# Side-chain substitutions in a minibinder against phosphoglycerate mutase

The target was phosphoglycerate mutase from a Planctomycetaceae bacterium: MPIIALVRPGCTDFDVENRIQGNLDLPLNDAGRAQVAATIDQLAEWPLEAVFTSPVNPARSTAEAIADTLQLPLQVQVELQNIDHGLWQGLSLEEIKRKSPKILKQWQESPELVRPPEGETIQEALARALSVLKKPMKREVSFAIVTSDPLTTLLGCAITSDRPEFENVTGCRGQDQLIAIYSTNGRIPATDPDHPWRTQAATGSLVSVSSENGSTPGG

The starting design was a minibinder of 69 residues: SAEEERAANSEIVAERLEDLKELAEELGGGFGIVEEAAKRLAALVEAGATPAQLALEAYYVSKRIEEAQ

The site on the target consisted mostly of loops, including Asn23 to Pro27 and Asp84 to Leu91, with helices supplying Phe14, Glu17 and Lys99. From helix 1 of the binder, Ile12 rested against target Leu87, Arg16 hydrogen-bonded to the backbone of Leu87 and Gln89, and Asp19 formed a salt bridge with Lys99. From helix 3, Ala55 lay against target Gln89, while Tyr59 met Phe14 and Arg19 and hydrogen-bonded to Glu17. Binder Lys63 paired with that same glutamate.

Binding was never measured; all structures and outcomes described here were computed predictions. Each design was compared with its parent, the best design up to that point.

## 1. Positions 12 and 56

Should the binder carry phenylalanine in place of both Ile12 and Leu56, its affinity was predicted to fall sharply. In the parent, Ile12 lay against target Leu87, and Leu56 grazed target Leu24, Asp25 and Leu26. The variant could not be placed reliably on the target. The rings may have been too bulky, but neither substitution could be blamed individually, and the parent was kept.

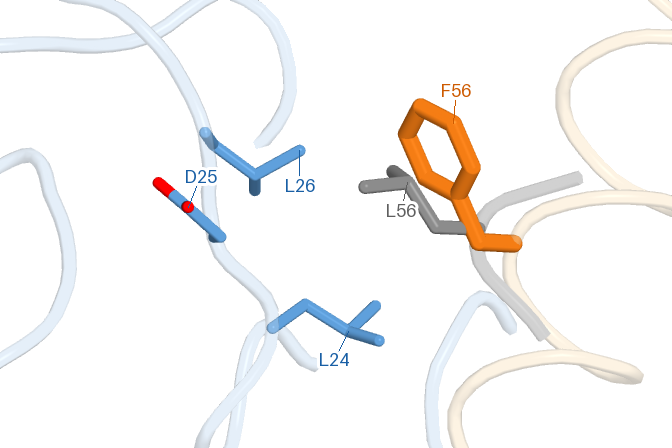
Phenylalanine in place of binder Leu56 beside target Leu24, Asp25 and Leu26, with the old side chain gray, the new one orange and the target residues blue. Dashes in these pictures mark polar contacts in a single prediction; only those that persist from model to model count as bonds in the text.

## 2. Position 55

When leucine was put in place of binder Ala55, predicted affinity rose greatly. The alanine had rested on target Gln89, whereas leucine lightly brushed Leu24, Gly86 and Gln89. Elsewhere, binder Tyr59 settled against target Glu17. Binder Arg16 gained contact with target Leu91, although it lost its hydrogen bond to Gln89 and came near the like charge of Lys99. Since leucine's own contacts were light, the benefit may have come from a change in how the binder sat. This design became the parent.

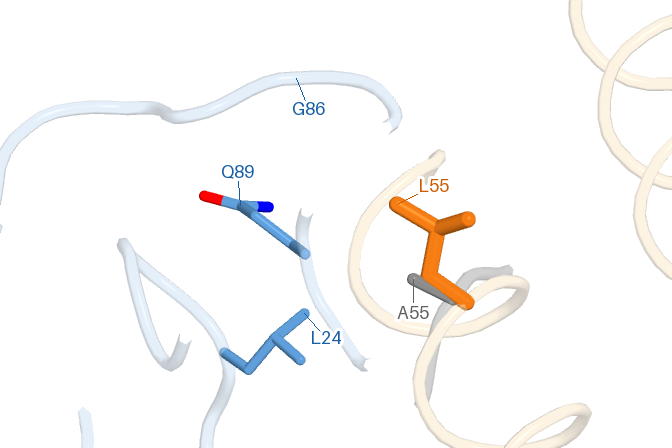
Leucine in place of binder Ala55, with target Leu24, Gly86 and Gln89.

## 3. Position 63

Consider asparagine in place of binder Lys63, which greatly worsened modelled binding. Lysine had formed a salt bridge with target Glu17, despite lying near the positive Arg19, and without it no dependable complex emerged. Asparagine is shorter and neutral, so the attraction it gave up probably mattered more than any repulsion it relieved. Lys63 stayed.

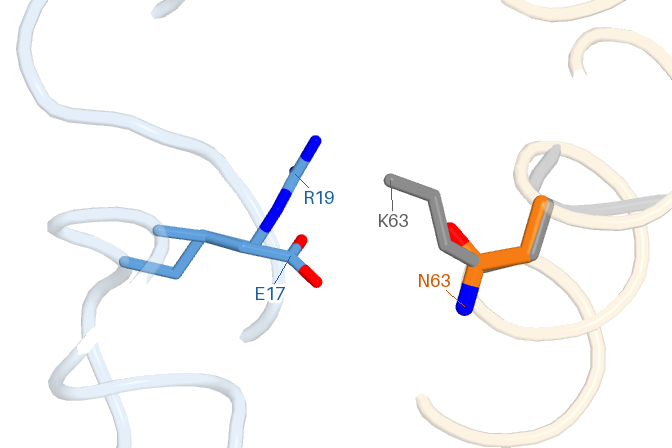
Asparagine in place of binder Lys63, overlaid on the parent's pose, with target Glu17 and Arg19.

## 4. Positions 59 and 63

Should the binder carry phenylalanine in place of Tyr59 and glutamine in place of Lys63, a large drop in affinity was expected. Both original residues had engaged target Glu17, and the variant's position on the target was uncertain. Phenylalanine retained a ring but lacked the hydrogen-bonding hydroxyl, while glutamine lacked the charge for a salt bridge. A weaker hold on Glu17 was a plausible cause, though the share of each substitution was unknown. Neither was carried forward.

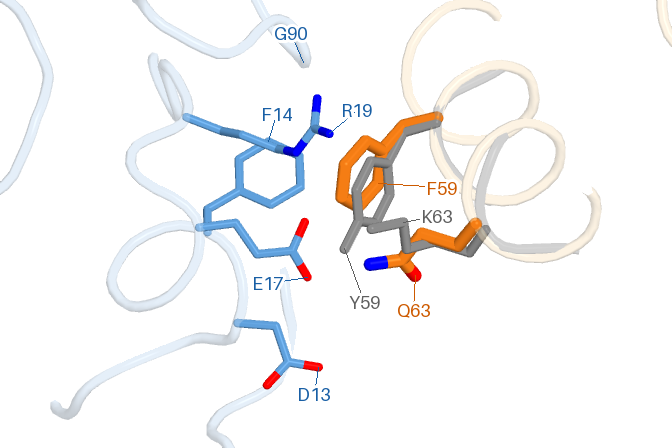
Phenylalanine and glutamine in place of binder Tyr59 and Lys63, overlaid on the parent's pose, with target Phe14, Glu17 and Arg19 among the residues drawn.

## 5. Position 51

When arginine was put in place of binder Pro51, predicted affinity held about level. Proline had made no lasting contact. Arginine formed a salt bridge with target Asp84 and lay against Glu118, hydrogen-bonding to its backbone, while binder Leu55 closed onto target Gln89. The cost of ordering and desolvating a long charged side chain may have offset these gains. The parent was unchanged.

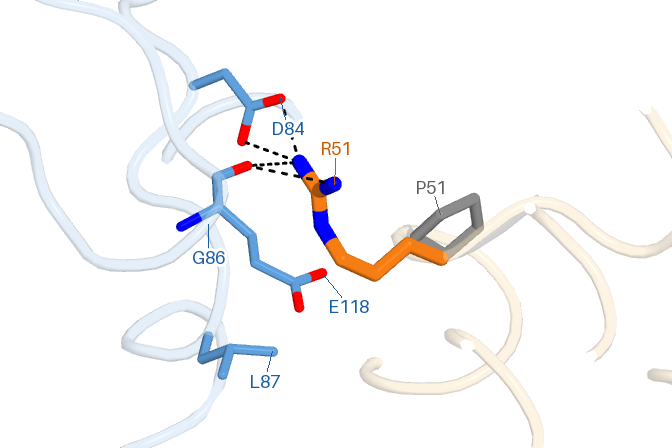
Arginine in place of binder Pro51, with target Asp84, Gly86, Leu87 and Glu118.

## 6. Position 52

Consider asparagine in place of binder Ala52, which improved computed binding. Alanine had only skimmed target Asn23 and Leu24. Asparagine hydrogen-bonded to target Asn23 and Gln89 and fitted against Leu24, which binder Leu56 now also met more closely. An amide can both donate and accept hydrogen bonds, which probably suited it to linking polar groups on separate loops. This design became the parent.

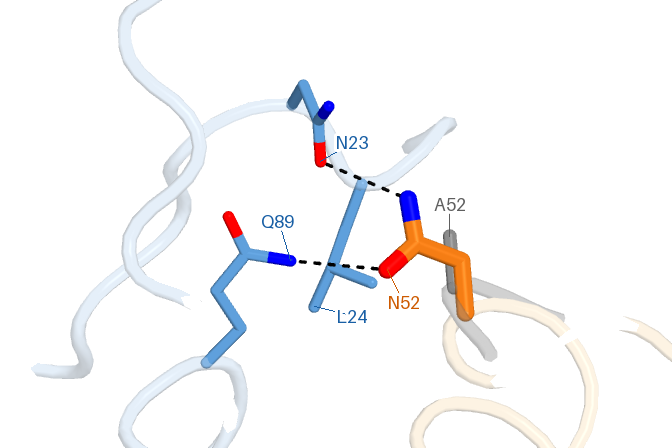
Asparagine in place of binder Ala52, with target Asn23, Leu24 and Gln89.

## 7. Position 16

Should the binder carry isoleucine in place of Arg16, its affinity was predicted to fall steeply. Arginine had hydrogen-bonded to the backbone of target Leu87 and rested on Leu91. Isoleucine made no persistent contact, and a salt bridge from binder Glu15 to target Lys99 also vanished. Its side chain offered no hydrogen-bond donor and was apparently too short to reach the loop, so Arg16 remained.

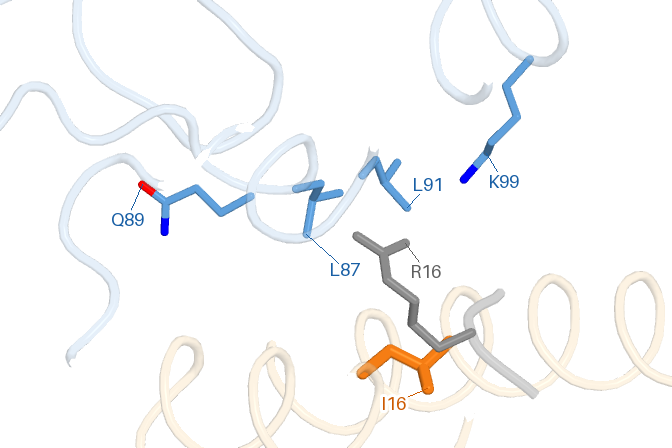
Isoleucine in place of binder Arg16, with target Leu87, Gln89, Leu91 and Lys99.

## 8. Position 55

When alanine was put back in place of binder Leu55, predicted affinity fell. Alanine still brushed target Leu24 and Gln89 but no longer reached Gly86, and binder Arg16 lost its contact with target Leu91 and its proximity to Lys99. This partly reversed the changes of design 2, supporting the inference that leucine helped through contacts elsewhere. Leu55 was retained.

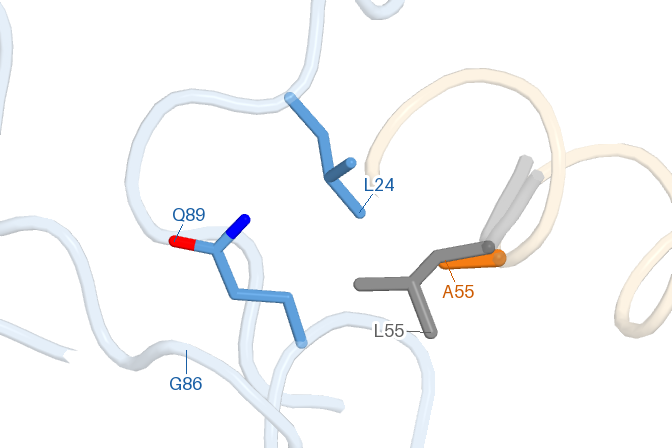
Alanine in place of binder Leu55, with target Leu24, Gly86 and Gln89.

## 9. Position 16

Consider leucine in place of binder Arg16, which made modelled binding much worse. Leucine might seem a natural partner for target Leu91, yet it kept neither that contact nor the hydrogen bond to the Leu87 backbone. It favors helices more than isoleucine does, so the similar result pointed to lost reach and polarity more than to helix stability. The parent stood.

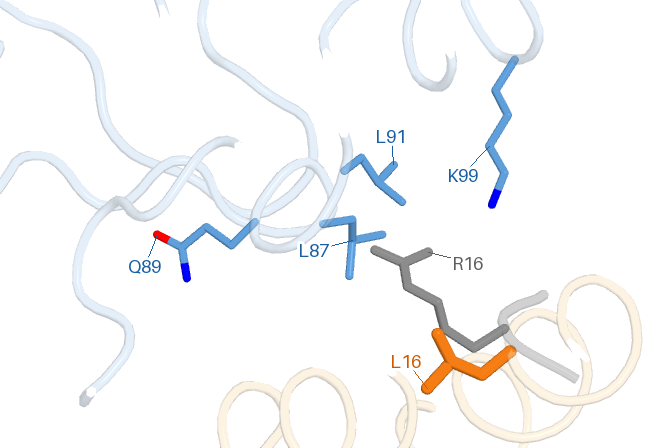
Leucine in place of binder Arg16, with target Leu87, Gln89, Leu91 and Lys99.

## 10. Position 52

Should the binder carry leucine in place of Asn52, a severe loss of affinity was expected. Asparagine had linked target Asn23 and Gln89, whereas the variant had no well-defined bound arrangement. Leucine is broadly similar in shape but cannot make side-chain hydrogen bonds, suggesting that this position needed polar groups as well as volume. Asn52 was kept.

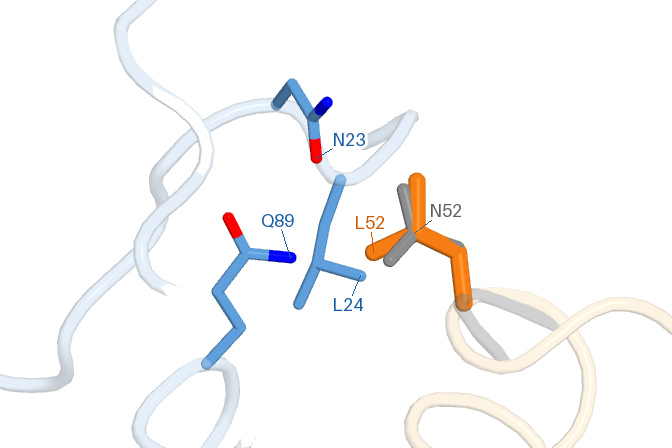
Leucine in place of binder Asn52, overlaid on the parent's pose, with target Asn23, Leu24 and Gln89.

## 11. Position 16

When valine was put in place of binder Arg16, predicted affinity dropped sharply. The contacts with target Leu87 and Leu91 disappeared, and valine found no stable alternative, presumably because it was too short. Removing the positive charge near target Lys99 evidently did not compensate, and the substitution was set aside.

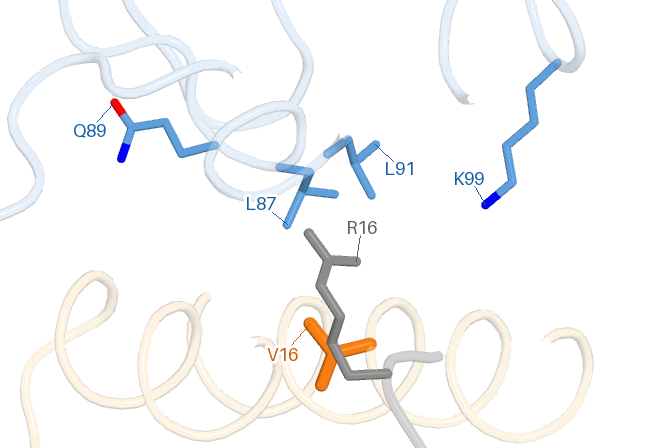
Valine in place of binder Arg16, with target Leu87, Gln89, Leu91 and Lys99.

## 12. Positions 8 and 51

Consider asparagine in place of binder Ala8 together with arginine in place of Pro51, a pair that improved predicted binding. Neither original residue had engaged the target consistently. Asn8 now hydrogen-bonded to target Glu118. Arg51 bonded to that residue's backbone, formed a salt bridge with target Asp84 and lay along Gly86 and Leu87. Binder Leu55 also settled onto target Gln89.

Arg51 alone had made little difference in design 5, so the gain may have depended on Asn8 or on the pair acting together. However, that earlier parent lacked Asn52, and Asn8 was never tried alone. Both substitutions passed into the new parent.

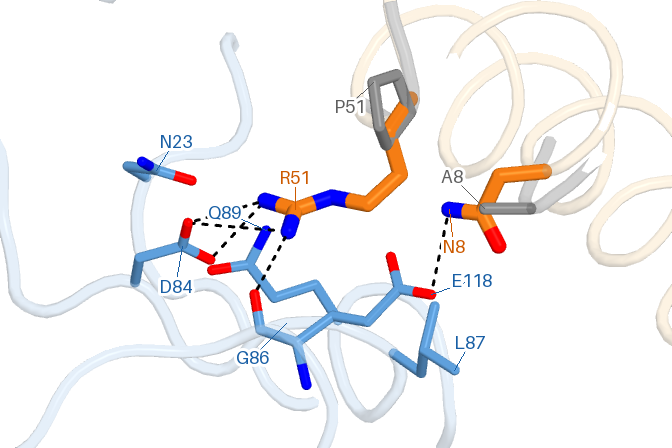
Asparagine and arginine in place of binder Ala8 and Pro51, with target Asn23, Asp84, Gly86, Leu87, Gln89 and Glu118.

## 13. Position 51

Should the binder carry phenylalanine in place of Arg51, its affinity was predicted to fall. The ring preserved the contact with target Gly86 and Leu87 but lost the salt bridge to Asp84 and the hydrogen bond to the Glu118 backbone. In this parent, arginine's polar tip therefore appeared to add something that packing alone could not. Arg51 stayed.

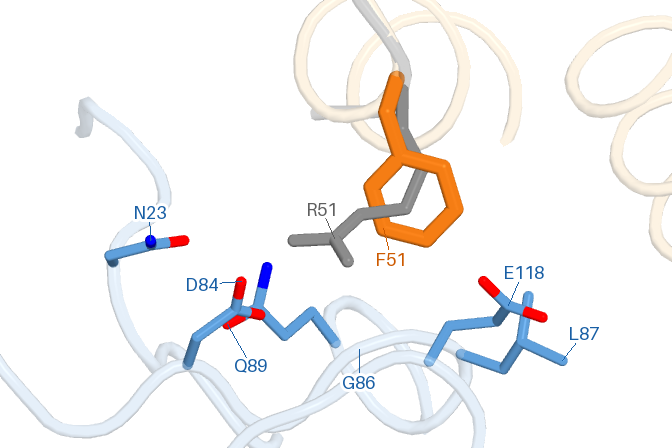
Phenylalanine in place of binder Arg51, with target residues including Asp84, Gly86, Leu87 and Glu118.

## 14. Position 19

When asparagine was put in place of binder Asp19, computed affinity stayed about the same. The salt bridge with target Lys99 became a hydrogen bond. Meanwhile, binder Glu22 formed its own salt bridge to that lysine, and binder Arg16 no longer lay close to it. These adjustments may have made up for the missing charge. With no clear gain, the parent was retained.

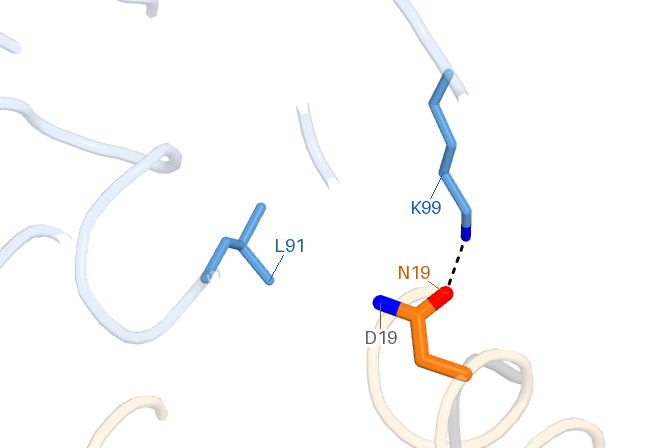
Asparagine in place of binder Asp19, with target Leu91 and Lys99.

## 15. Position 16

Consider tyrosine in place of binder Arg16, which greatly weakened modelled binding. In this parent, arginine hydrogen-bonded to the backbone of target Leu87 and Gln89 and rested on Leu91. Tyrosine held no regular contact, and binder Asn8 lost its bond to target Glu118, although binder Leu55 gained contact with target Leu24 and Gly90. A rigid ring with a hydroxyl apparently could not stand in for a flexible chain ending in a guanidinium group. Arg16 was kept.

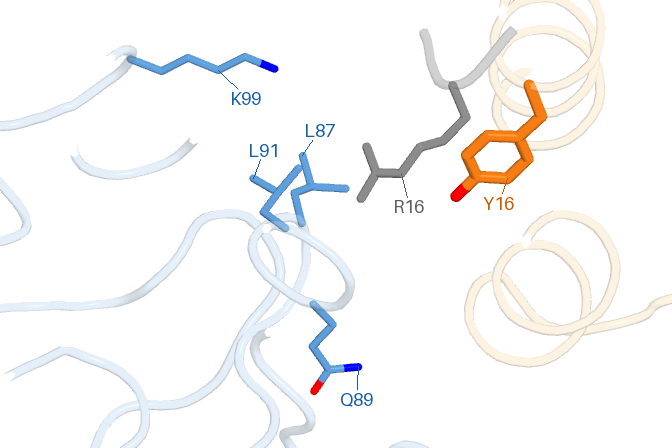
Tyrosine in place of binder Arg16, with target Leu87, Gln89, Leu91 and Lys99.

## What the target wants from a binder

Design 12 was the best overall: SAEEERANNSEIVAERLEDLKELAEELGGGFGIVEEAAKRLAALVEAGATRNQLLLEAYYVSKRIEEAQ

It differed from the start by Asn8, Arg51, Asn52 and Leu55. Its predicted binding was far better, and its interface was modelled with confidence.

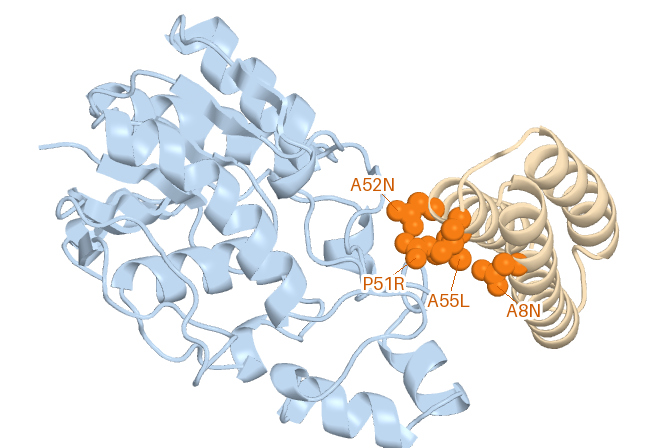
The whole final complex, with the target pale blue, the binder pale orange and the side chains that differ from the start as orange spheres.

On binder helix 1, the predictions favored arginine at position 16, where it reached the backbone of target Leu87 and Gln89 and lay on Leu91. Position 19 accepted either aspartate or asparagine opposite target Lys99. Asn8 met target Glu118 and Ile12 met target Leu87, though neither position was varied alone.

On helix 3, they favored arginine at 51 for target Asp84 and Glu118, a small amide at 52 between target Asn23 and Gln89, and leucine over alanine at 55. They also favored a positive lysine at 63 facing target Glu17. Binder Tyr59 shared that partner, although the value of its hydroxyl was not isolated.

The predictions argued against branched hydrophobic residues or tyrosine at 16, phenylalanine at 51, leucine at 52, paired phenylalanines at 12 and 56, and a short neutral residue at 63. Where the binder met the target's polar groups and loop backbone, they generally favored side chains with the reach and chemistry to form hydrogen bonds.